At the centre of this site sits a lysine on the rim of a target helix, and the antibody met it in two ways at once: greasy side chains lay along its carbon chain while an acidic one paired with its charge. The target was RO2_1, a de novo designed protein, and the binder was an antibody Fv with one heavy and one light chain. Structures and effects on binding alike were computed, the latter from how a model rated each interface; nothing was measured.

Target sequence: MGSSHHHHHHSSGLVPRGSHMRLVVLIVSNDKKLIEEARKMAEKANLELITVPGSPEEAIRLAQEIAEKAPGPVKVLVLITGSADPDEKTKAKKAAEEARKWNVRVRTVTSPDEAKRWIKEFSEE
Starting design, heavy chain then light chain: VH: QVQLQQSGPELVRPGVSVKISCKGSGHSLDKSPIHWVRQSHVKSLEWIGVILALVDLINYNQRFKGKATMTVDKSSSTAYLELARLTSEDSAIYYCSRERYRGDKRRNYWGQGTTLTVSS VL: DIMLTQSPLSLPVSLGDQASISCRSSQGLNDDIAKSRREWYLQKPGQSPKLLIYKLSIRASGVPDRFSGSGSGTDFILKISRVEAEDLGVYYCFQSLQGNMTFGGGTKLEIK

Structure prediction before any mutation:
């Protein structure tokens, strides 16, 4: 399989050997408008976007499991809307530090525009 | 307490297919990694693969590609392992196993095993 | 593919003995990756395997402190400080790395 065309797709579910990384976006948020805008940007960029229930800590651990268990190279972006709970913030920070050993990136976002910018940047790496 | 209940033993002829089920109680299996592992007299424990259905992550041991197919049915909270073109070398006990974290503690649950006998 | 070689294959002990079971990976890992990827399981007769140790050295819930795990590079080791009857069975090492998940061949801990 030769070099791919200038595509950012996962359309076939196949990744050419040694050439591409599977890109996955996880979003954990109660903000329905933010989720919908993030989904639109992910669709435009031909990225998988998965809404994850639960806490930021749980979402970050899931991202690490994806990176660990995937059959080929994968990179995961975790988008989190912030929490006022200091205990939850501390747990999420510790999980993010552990996940840093993997291709997992964690971003706290406060607006739909910020979520879309992170998704776009993620798609262009 | 039983978290994973597997289907009963199977006695089949060579060449057919079989589908083993692994039902989770009260919890969404699609959000956890589900492993399939077999155990025979000859090769002891062999990892067959892992499925994390929430994100369409399916990873097979190379030795089982074309032999094994893993799926998860979210609505019934049941994982399945289908084995094709069976031979006597496929006779084994087949286990499903579920990984979960609760906080920072990892928990690991196994089904009771499903004995498959392929007789000529 | 990565292979795991356990030794010994059979380990006869008296109750109260120390026991040591080793596992060698065909490829070395840096210590941070190895720490997160290496596990030990015990299978008692007629039962499913049970997780004993994960992340190289962390005991699973309900596992007594007489069990300890350690290792570096290509090697990792399970130690039992004082063997009890409930510890008898077959021990398996396990390593997961980049979707390459492998069990060792097993070590039977038995009385003699």
């Amino acid at each position: 399989m030769g070099s791919s065309h200038h595509h950012h797709h996962h359309s076939s579910g196949l990744v050419p050997r040694g050439s591409h990384m599977r890109l996955v976006v996880l979003i954990v948020s109660n903000d329905k408008k933010l989720i919908e805008e993030a989904r639109k940007m992910a669709e435009k960029a031909n990225l998988e976007l998965i809404t994850v229930p639960g806490s930021p800590e749980e979402a970050i651990r899931l991202a690490q499991e994806i990176a660990e268990k995937a059959p080929g190279p994968v990179k995961v972006l975790v988008l989190i809307t912030g929490s006022a709970d200091p205990d939850e913030k501390t747990k999420a920070k510790k999980a993010a530090e552990e996940a840093r050993k993997w291709n997992v990136r964690v971003r706290t976002v406060t607006s739909p525009d910020e979520a879309k910018r992170w998704i776009k940047e993620f798609s262009e790496e | 307490q039983v978290q994973l209940q597997q289907s009963g033993p199977e006695l089949v002829r060579p060449g057919v297919s079989v589908k083993i089920s692994c039902k989770g109680s009260g919890h969404s299996l699609d959000k956890s990694p589900i492993h399939w592992v077999r155990q025979s007299h000859v090769k002891s424990l062999e990892w067959i693969g892992v499925i994390l259905a929430l994100v369409d992550l399916i990873n097979y041991n190379q030795r089982f590609k074309g032999k094994a197919t893993m799926t998860v049915d979210k609505s019934s909270s049941t994982a399945y392992l289908e084995l094709a073109r069976l031979t006597s070398e496929d006779s084994a006990i087949y286990y499903c196993s579920r990984e979960r974290y609760r906080g920072d503690k990892r928990r690991n649950y196994w089904g009771q095993g499903t004995t498959l006998t392929v007789s000529s | 593919d990565i292979m795991l070689t356990q030794s010994p294959l059979s380990l006869p002990v008296s109750l109260g003995d120390q026991a040591s079971i080793s596992c060698r990976s065909s490829q070395g890992l840096n210590d941070d990756i190895a720490k997160s990827r290496r596990e030990w399981y015990l299978q008692k007769p007629g039962q499913s395997p049970k997780l004993l140790i994960y992340k190289l050295s962390i005991r699973a819930s309900g596992v007594p402190d007489r069990f300890s795990g350690s290792g570096s590079g290509t090697d990792f080791i399970l130690k039992i400080s004082r063997v009890e009857a409930e510890d008898l069975g077959v021990y398996y090492c396990f390593q997961s790395l980049q979707g390459n998940m492998t069990f060792g061949g097993g070590t039977k801990l038995e009385i003699k």

Residues are numbered sequentially along each chain shown. The central lysine is the target's K69. In the starting model, heavy P33, V50 and L57 and light M101 packed against it, heavy E99 formed a salt bridge with it, and the side chain of heavy N59 hydrogen-bonded to its backbone. Nearby, heavy L52, L54 and V55 covered the target's L62, I50 and I66. This starting design was the first template, the version against which each new one was compared.

The first design carried heavy K31Y and light I33N. Predicted affinity rose, so both mutations entered the template. Heavy K31, in CDR-H1, had packed on the target's P53, and Y31 did the same. Light I33, in CDR-L1, had no lasting partner, and N33 only grazed the target's K101. An aromatic ring may suit a proline better than a charged chain does, but the two mutations were not separated.

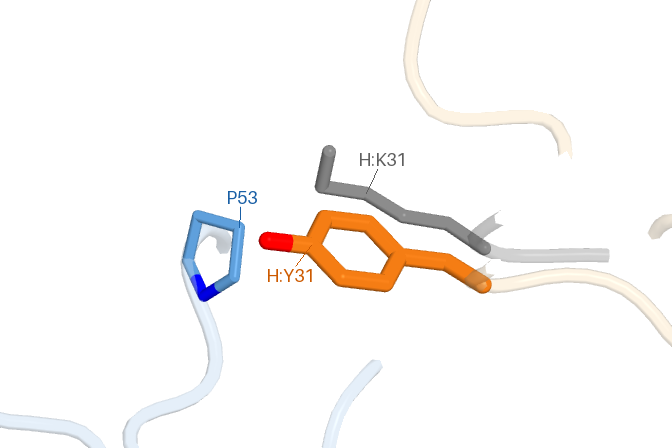
Heavy K31Y beside target P53, with the old side chain in gray, the new one in orange and the target's residues in blue. Each close-up shows one of several predicted models, with close polar atoms joined by dashes; the text counts only contacts that most of the models share.

Next came heavy L54W with light M101W. Predicted affinity fell sharply, and the template stayed as it was. Heavy W54, in CDR-H2, kept L54's contact with the target's I50 and added P53. Light W101, in CDR-L3, lost the contact that M101 had made with K69. That loss is one plausible reason, since tryptophan is much bulkier than methionine, though the larger residue at heavy 54 could also have contributed.

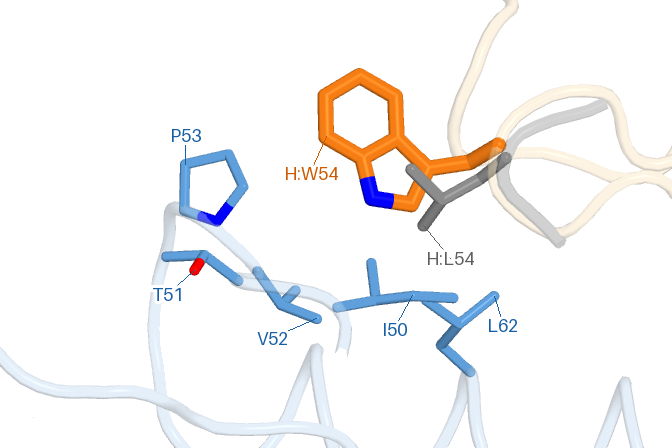
Heavy L54W, with target I50, P53 and L62 among the residues drawn.

Light S96L and light M101F were then combined. Predicted affinity was essentially unchanged, and neither mutation was kept. Light L96 touched the target's E68 as lightly as S96 had, while F101 still packed on K69. Phenylalanine, unlike the larger tryptophan, seemed able to stand in for methionine here, probably because it is also nonpolar and closer in size.

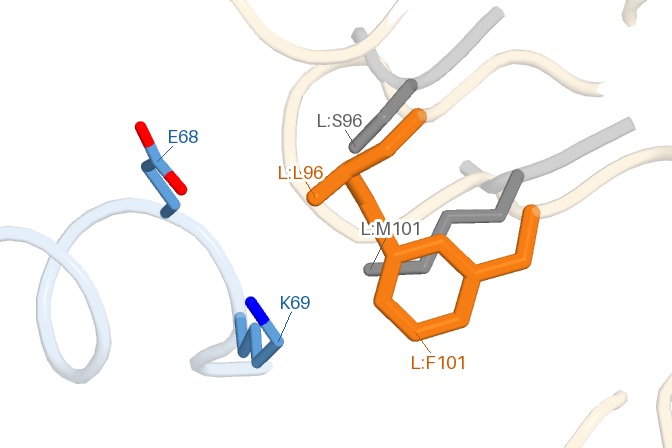
Light M101F and S96L near target E68 and K69.

Heavy L57F and heavy G103S followed, and predicted affinity dropped steeply; the template was retained. L57, in CDR-H2, had packed on the target's I66, K69 and A70, but F57 held only A70. In CDR-H3, G103 had brushed E57 and R61, and S103 had no steady contact. The whole pose shifted: heavy H35 now reached K69, L52 reached I66, and D104 came near E57, another acid. The larger ring at 57 may have fitted poorly, but G103S shares the uncertainty.

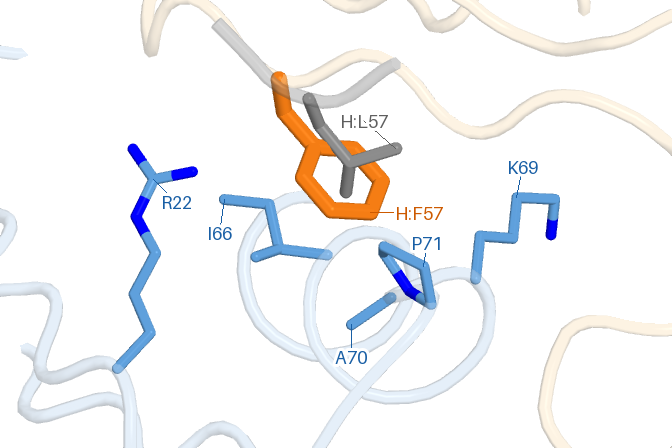
Heavy L57F, with target I66, K69 and A70 among the residues drawn.

The following design paired heavy V55E with heavy E99R. It brought a large fall in predicted affinity, and neither mutation was carried forward. In the template, V55 packed on the target's I50 and I66 while its backbone hydrogen-bonded to R22, and E99 bridged to K69 despite lying near the like-charged E65. The model could not place the new side chains reliably, so their contacts cannot be read. A likely reason is misplaced charge: an acid against greasy residues, and an arginine facing a lysine.

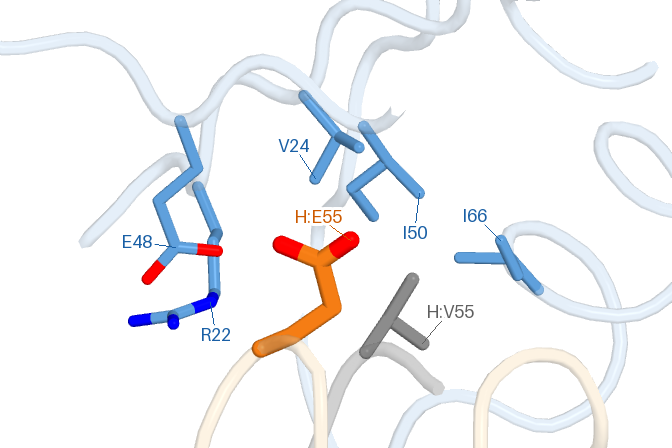
Heavy V55E, with target R22, I50 and I66 among the residues drawn.

In the next design, heavy L52Y was joined by light G99D. Predicted affinity again fell a long way, leaving the template in place. L52 had packed on the target's L62; Y52 packed on E65 and I66 instead. Light G99 had lightly touched E68, K69 and A70, whereas D99 grazed P71 and G72. As the pose moved, heavy L57 gained R22, but heavy P33 and V50 lost K69, and the backbone hydrogen bond from V55 to R22 disappeared. Tyrosine's extra bulk may have forced some of this rearrangement, though G99D could have done so too.

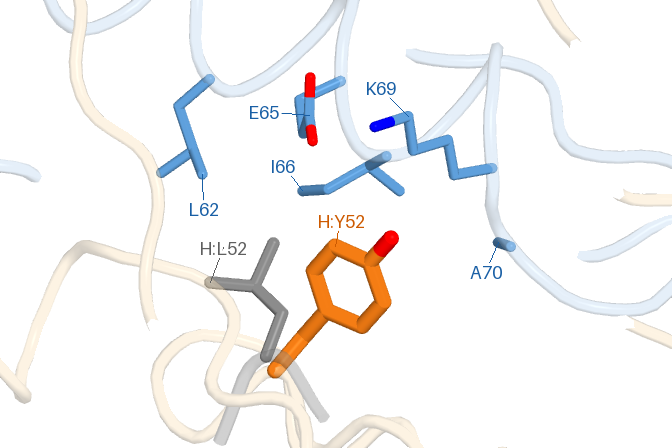
Heavy L52Y, with target L62, E65 and I66 among the residues drawn.

Heavy D56N and light N33Y were tried together, and predicted affinity stayed about level. The template did not change. Both D56 and N56 merely brushed the target's R22. Light Y33 packed on W102, where N33 had only skimmed K101, and in a shifted pose the side chain of light R37 hydrogen-bonded to the backbone of E68. Neither original residue had a firm contact to lose, which may be why so little changed.

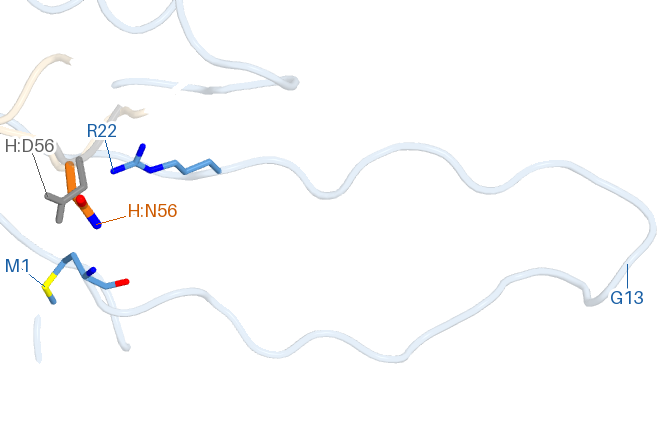
Heavy D56N near target R22, with M1 and G13 also drawn.

Heavy L57F returned, this time with light N100P. The result was another steep drop in predicted affinity, and the template stood. F57 now packed on the target's R22, I66, A70 and V74, but no longer on K69. Light 100 had no steady contact before or after. In the shifted pose, heavy L52 gained I66 and Y101 gained E65, while P33 lost K69. Phenylalanine's size is again a reasonable suspect, although a proline can also disturb a loop.

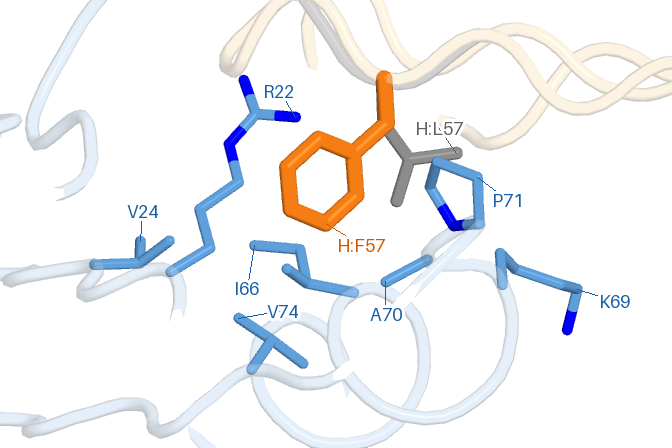
Heavy L57F, with target R22, I66, A70 and V74 among the residues drawn.

Heavy P33G and heavy Y101F came next. Predicted affinity fell, though less severely than in the design before, and the template was kept. P33 had packed on the target's E65 and K69; G33 offered only a backbone hydrogen bond to E65. F101 still packed on R61, as Y101 had. The pose shifted, and the side chain of heavy Y31 now hydrogen-bonded to the backbones of P53 and G54. Those gains did not make up the difference, perhaps because glycine has no side chain with which to cover K69.

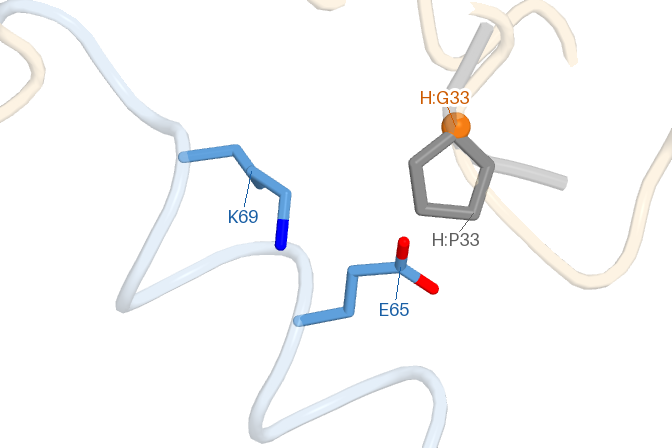
Heavy P33G beside target E65 and K69.

The next pair was heavy V50L and heavy N59W. Predicted affinity fell sharply, so neither entered the template. L50 packed on the target's K69 just as V50 had. W59 packed on K69, A70 and P71, but the side-chain hydrogen bond from N59 to the backbone of K69 was gone. The pose moved as well: heavy P33 and L57 lost K69, while heavy L52 gained I66 and light R37 hydrogen-bonded to the backbone of E68. Replacing a small polar residue with a large, mostly greasy one may explain part of the fall.

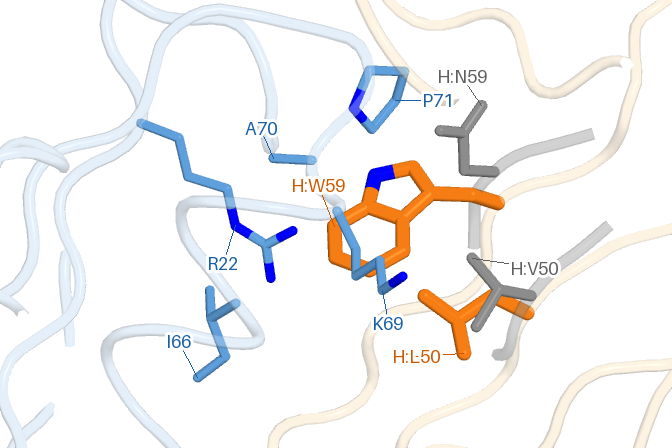
Heavy N59W and V50L, with target K69, A70 and P71 among the residues drawn.

Heavy Y31K, which restored the original lysine, was paired with heavy L54N. Predicted affinity fell, and Y31 and L54 remained in the template. K31 only grazed the target's P53, where Y31 had packed. N54 likewise touched I50 and L62 lightly, in place of L54's firmer packing on I50. Polar asparagine is a poor match for isoleucine, which probably contributed, but the share owed to Y31K is unknown.

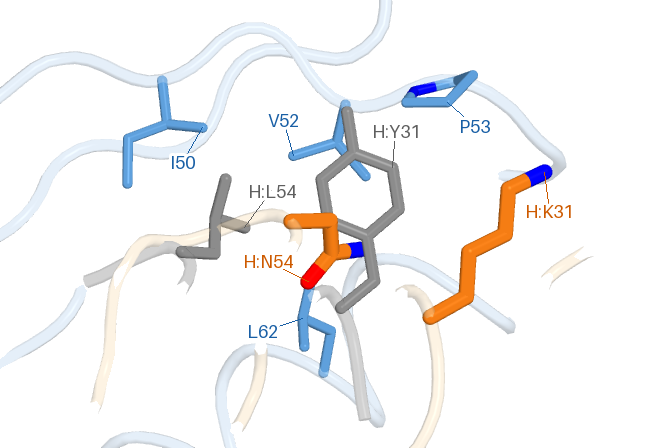
Heavy L54N and Y31K, with target I50, P53 and L62 among the residues drawn.

Heavy P33F was then combined with light S96L. Predicted affinity rose, and both mutations joined the template. P33 had packed on the target's E65 and K69; F33 covered those and also L62 and I66. Light L96 now packed on E68. Around them, heavy L52 exchanged L62 for I66, Y101 gained E65, and the backbone of G103 hydrogen-bonded to E58. The larger nonpolar surface of F33 is a likely reason. S96L had made no difference alongside M101F, which hints that P33F mattered more, without proving it.

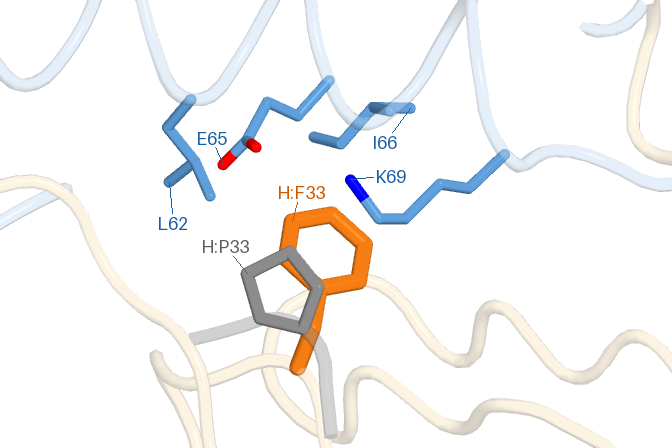
Heavy P33F beside target L62, E65, I66 and K69.

Against this new template, heavy F33L and heavy L57Y were tested together. Predicted affinity fell steeply, and the template held. L33 kept the target's E65 and K69 but gave up L62 and I66. Y57 kept A70 but lost I66. The backbone hydrogen bond between light G99 and E68 also vanished. The simplest inference is lost greasy contact with I66, from both positions at once.

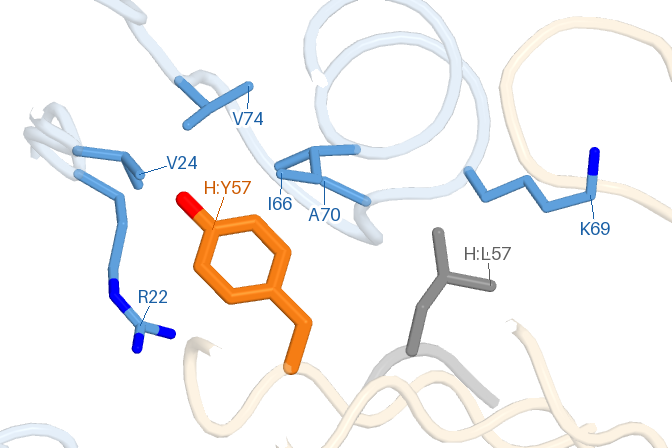
Heavy L57Y, with target I66 and A70 among the residues drawn.

Light K35R and light R37K exchanged one basic residue for another in CDR-L1. Predicted affinity barely moved, and the template kept its K35 and R37. R35 packed on the target's W102 as K35 had, and K37 preserved both the packing on E68 and the salt bridge to it. Keeping the positive charge at each position probably accounts for the neutral result.

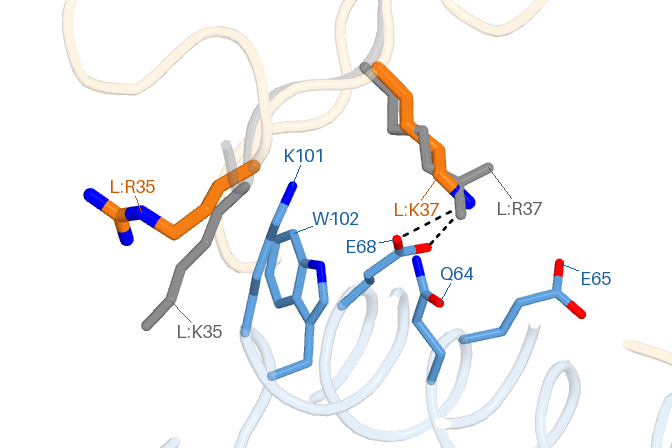
Light R37K and K35R, with target E68 and W102 among the residues drawn.

Heavy L57F appeared once more, now with heavy E99A. Predicted affinity fell, and the template was unchanged. F57 packed on the target's I66, K69 and A70, so its own contacts looked sound. A99 had no steady contact, and E99's salt bridge to K69 was lost along with its closeness to E65. Heavy L52 gained L62 and light D32 bridged to K101, but light G99 lost its hydrogen bond to E68. The missing charge pair with K69 is a fair explanation, with L57F still a possible contributor.

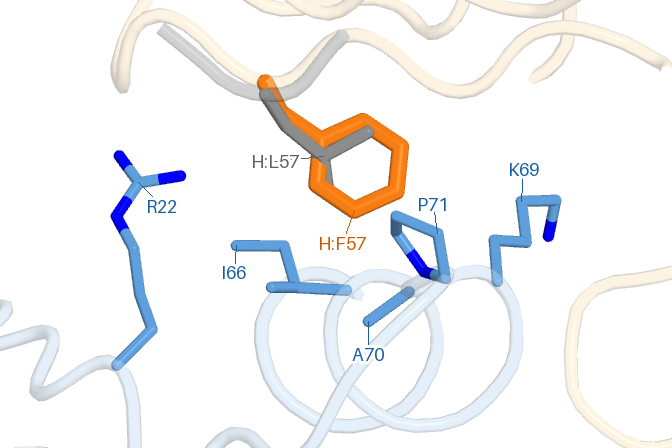
Heavy L57F, with target I66, K69 and A70 among the residues drawn.

Heavy N59Y was paired with heavy R102Y, and predicted affinity fell sharply; the template was not altered. Y59 still packed on the target's P71 but lost N59's side-chain hydrogen bond to the backbone of K69. Y102 grazed E58, as R102 had. On the light chain, K35 lost W102, and R37 lost both its packing on E68 and its salt bridge. The missing hydrogen bond at 59 may have mattered, but the contacts do not show why the light chain let go.

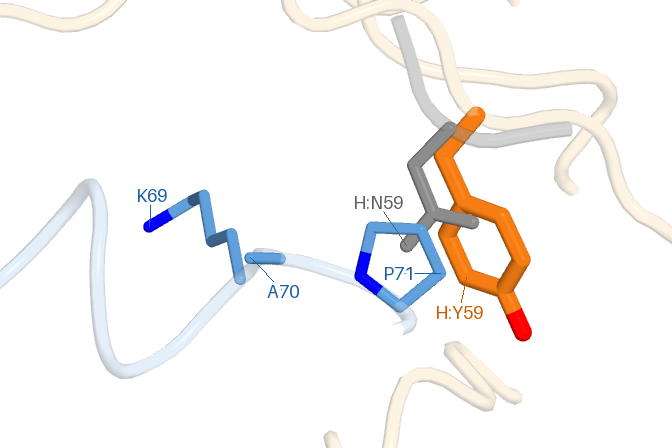
Heavy N59Y beside target K69, A70 and P71.

The best design overall was therefore the template carrying heavy K31Y and P33F with light I33N and S96L. Its predicted affinity was far above that of the starting design.

Final design, heavy chain then light chain: VH: QVQLQQSGPELVRPGVSVKISCKGSGHSLDYSFIHWVRQSHVKSLEWIGVILALVDLINYNQRFKGKATMTVDKSSSTAYLELARLTSEDSAIYYCSRERYRGDKRRNYWGQGTTLTVSS VL: DIMLTQSPLSLPVSLGDQASISCRSSQGLNDDNAKSRREWYLQKPGQSPKLLIYKLSIRASGVPDRFSGSGSGTDFILKISRVEAEDLGVYYCFQLLQGNMTFGGGTKLEIK

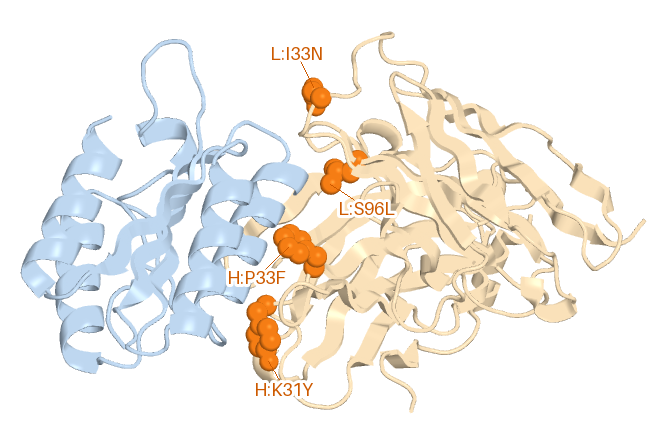
The whole final complex, with the target in pale blue, the binder in pale orange and the side chains that differ from the start as orange spheres.

The predictions favor a binder that surrounds the target's K69 with nonpolar side chains and answers its charge with an acid. Heavy 33 did best with a large aromatic: phenylalanine reached L62, E65, I66 and K69, whereas designs with glycine or leucine there fared worse. Heavy 52, 54 and 55 favored the original leucine, leucine and valine, facing I50, L62 and I66. Bulky, polar or charged replacements there all came in losing designs, though never alone. Heavy 57 is best left as leucine, since every design with phenylalanine or tyrosine lost ground, whatever its partner.

Heavy 59 favored asparagine, whose side chain bonded to the backbone of K69; both larger aromatics lost that bond. Heavy 99 favored glutamate, and its replacement by arginine or alanine accompanied a fall. Tyrosine at heavy 31 looked better than lysine against P53, with some doubt because its partners changed too. On the light chain, 35 and 37 needed a positive charge near W102 and E68, and either basic residue served. Light 101 accepted methionine or phenylalanine, but tryptophan appeared only in a losing design. Heavy 56 and light 33 tolerated change. The main things to avoid are charge against the greasy patch, a positive charge facing K69, and extra bulk at heavy 57 or 59.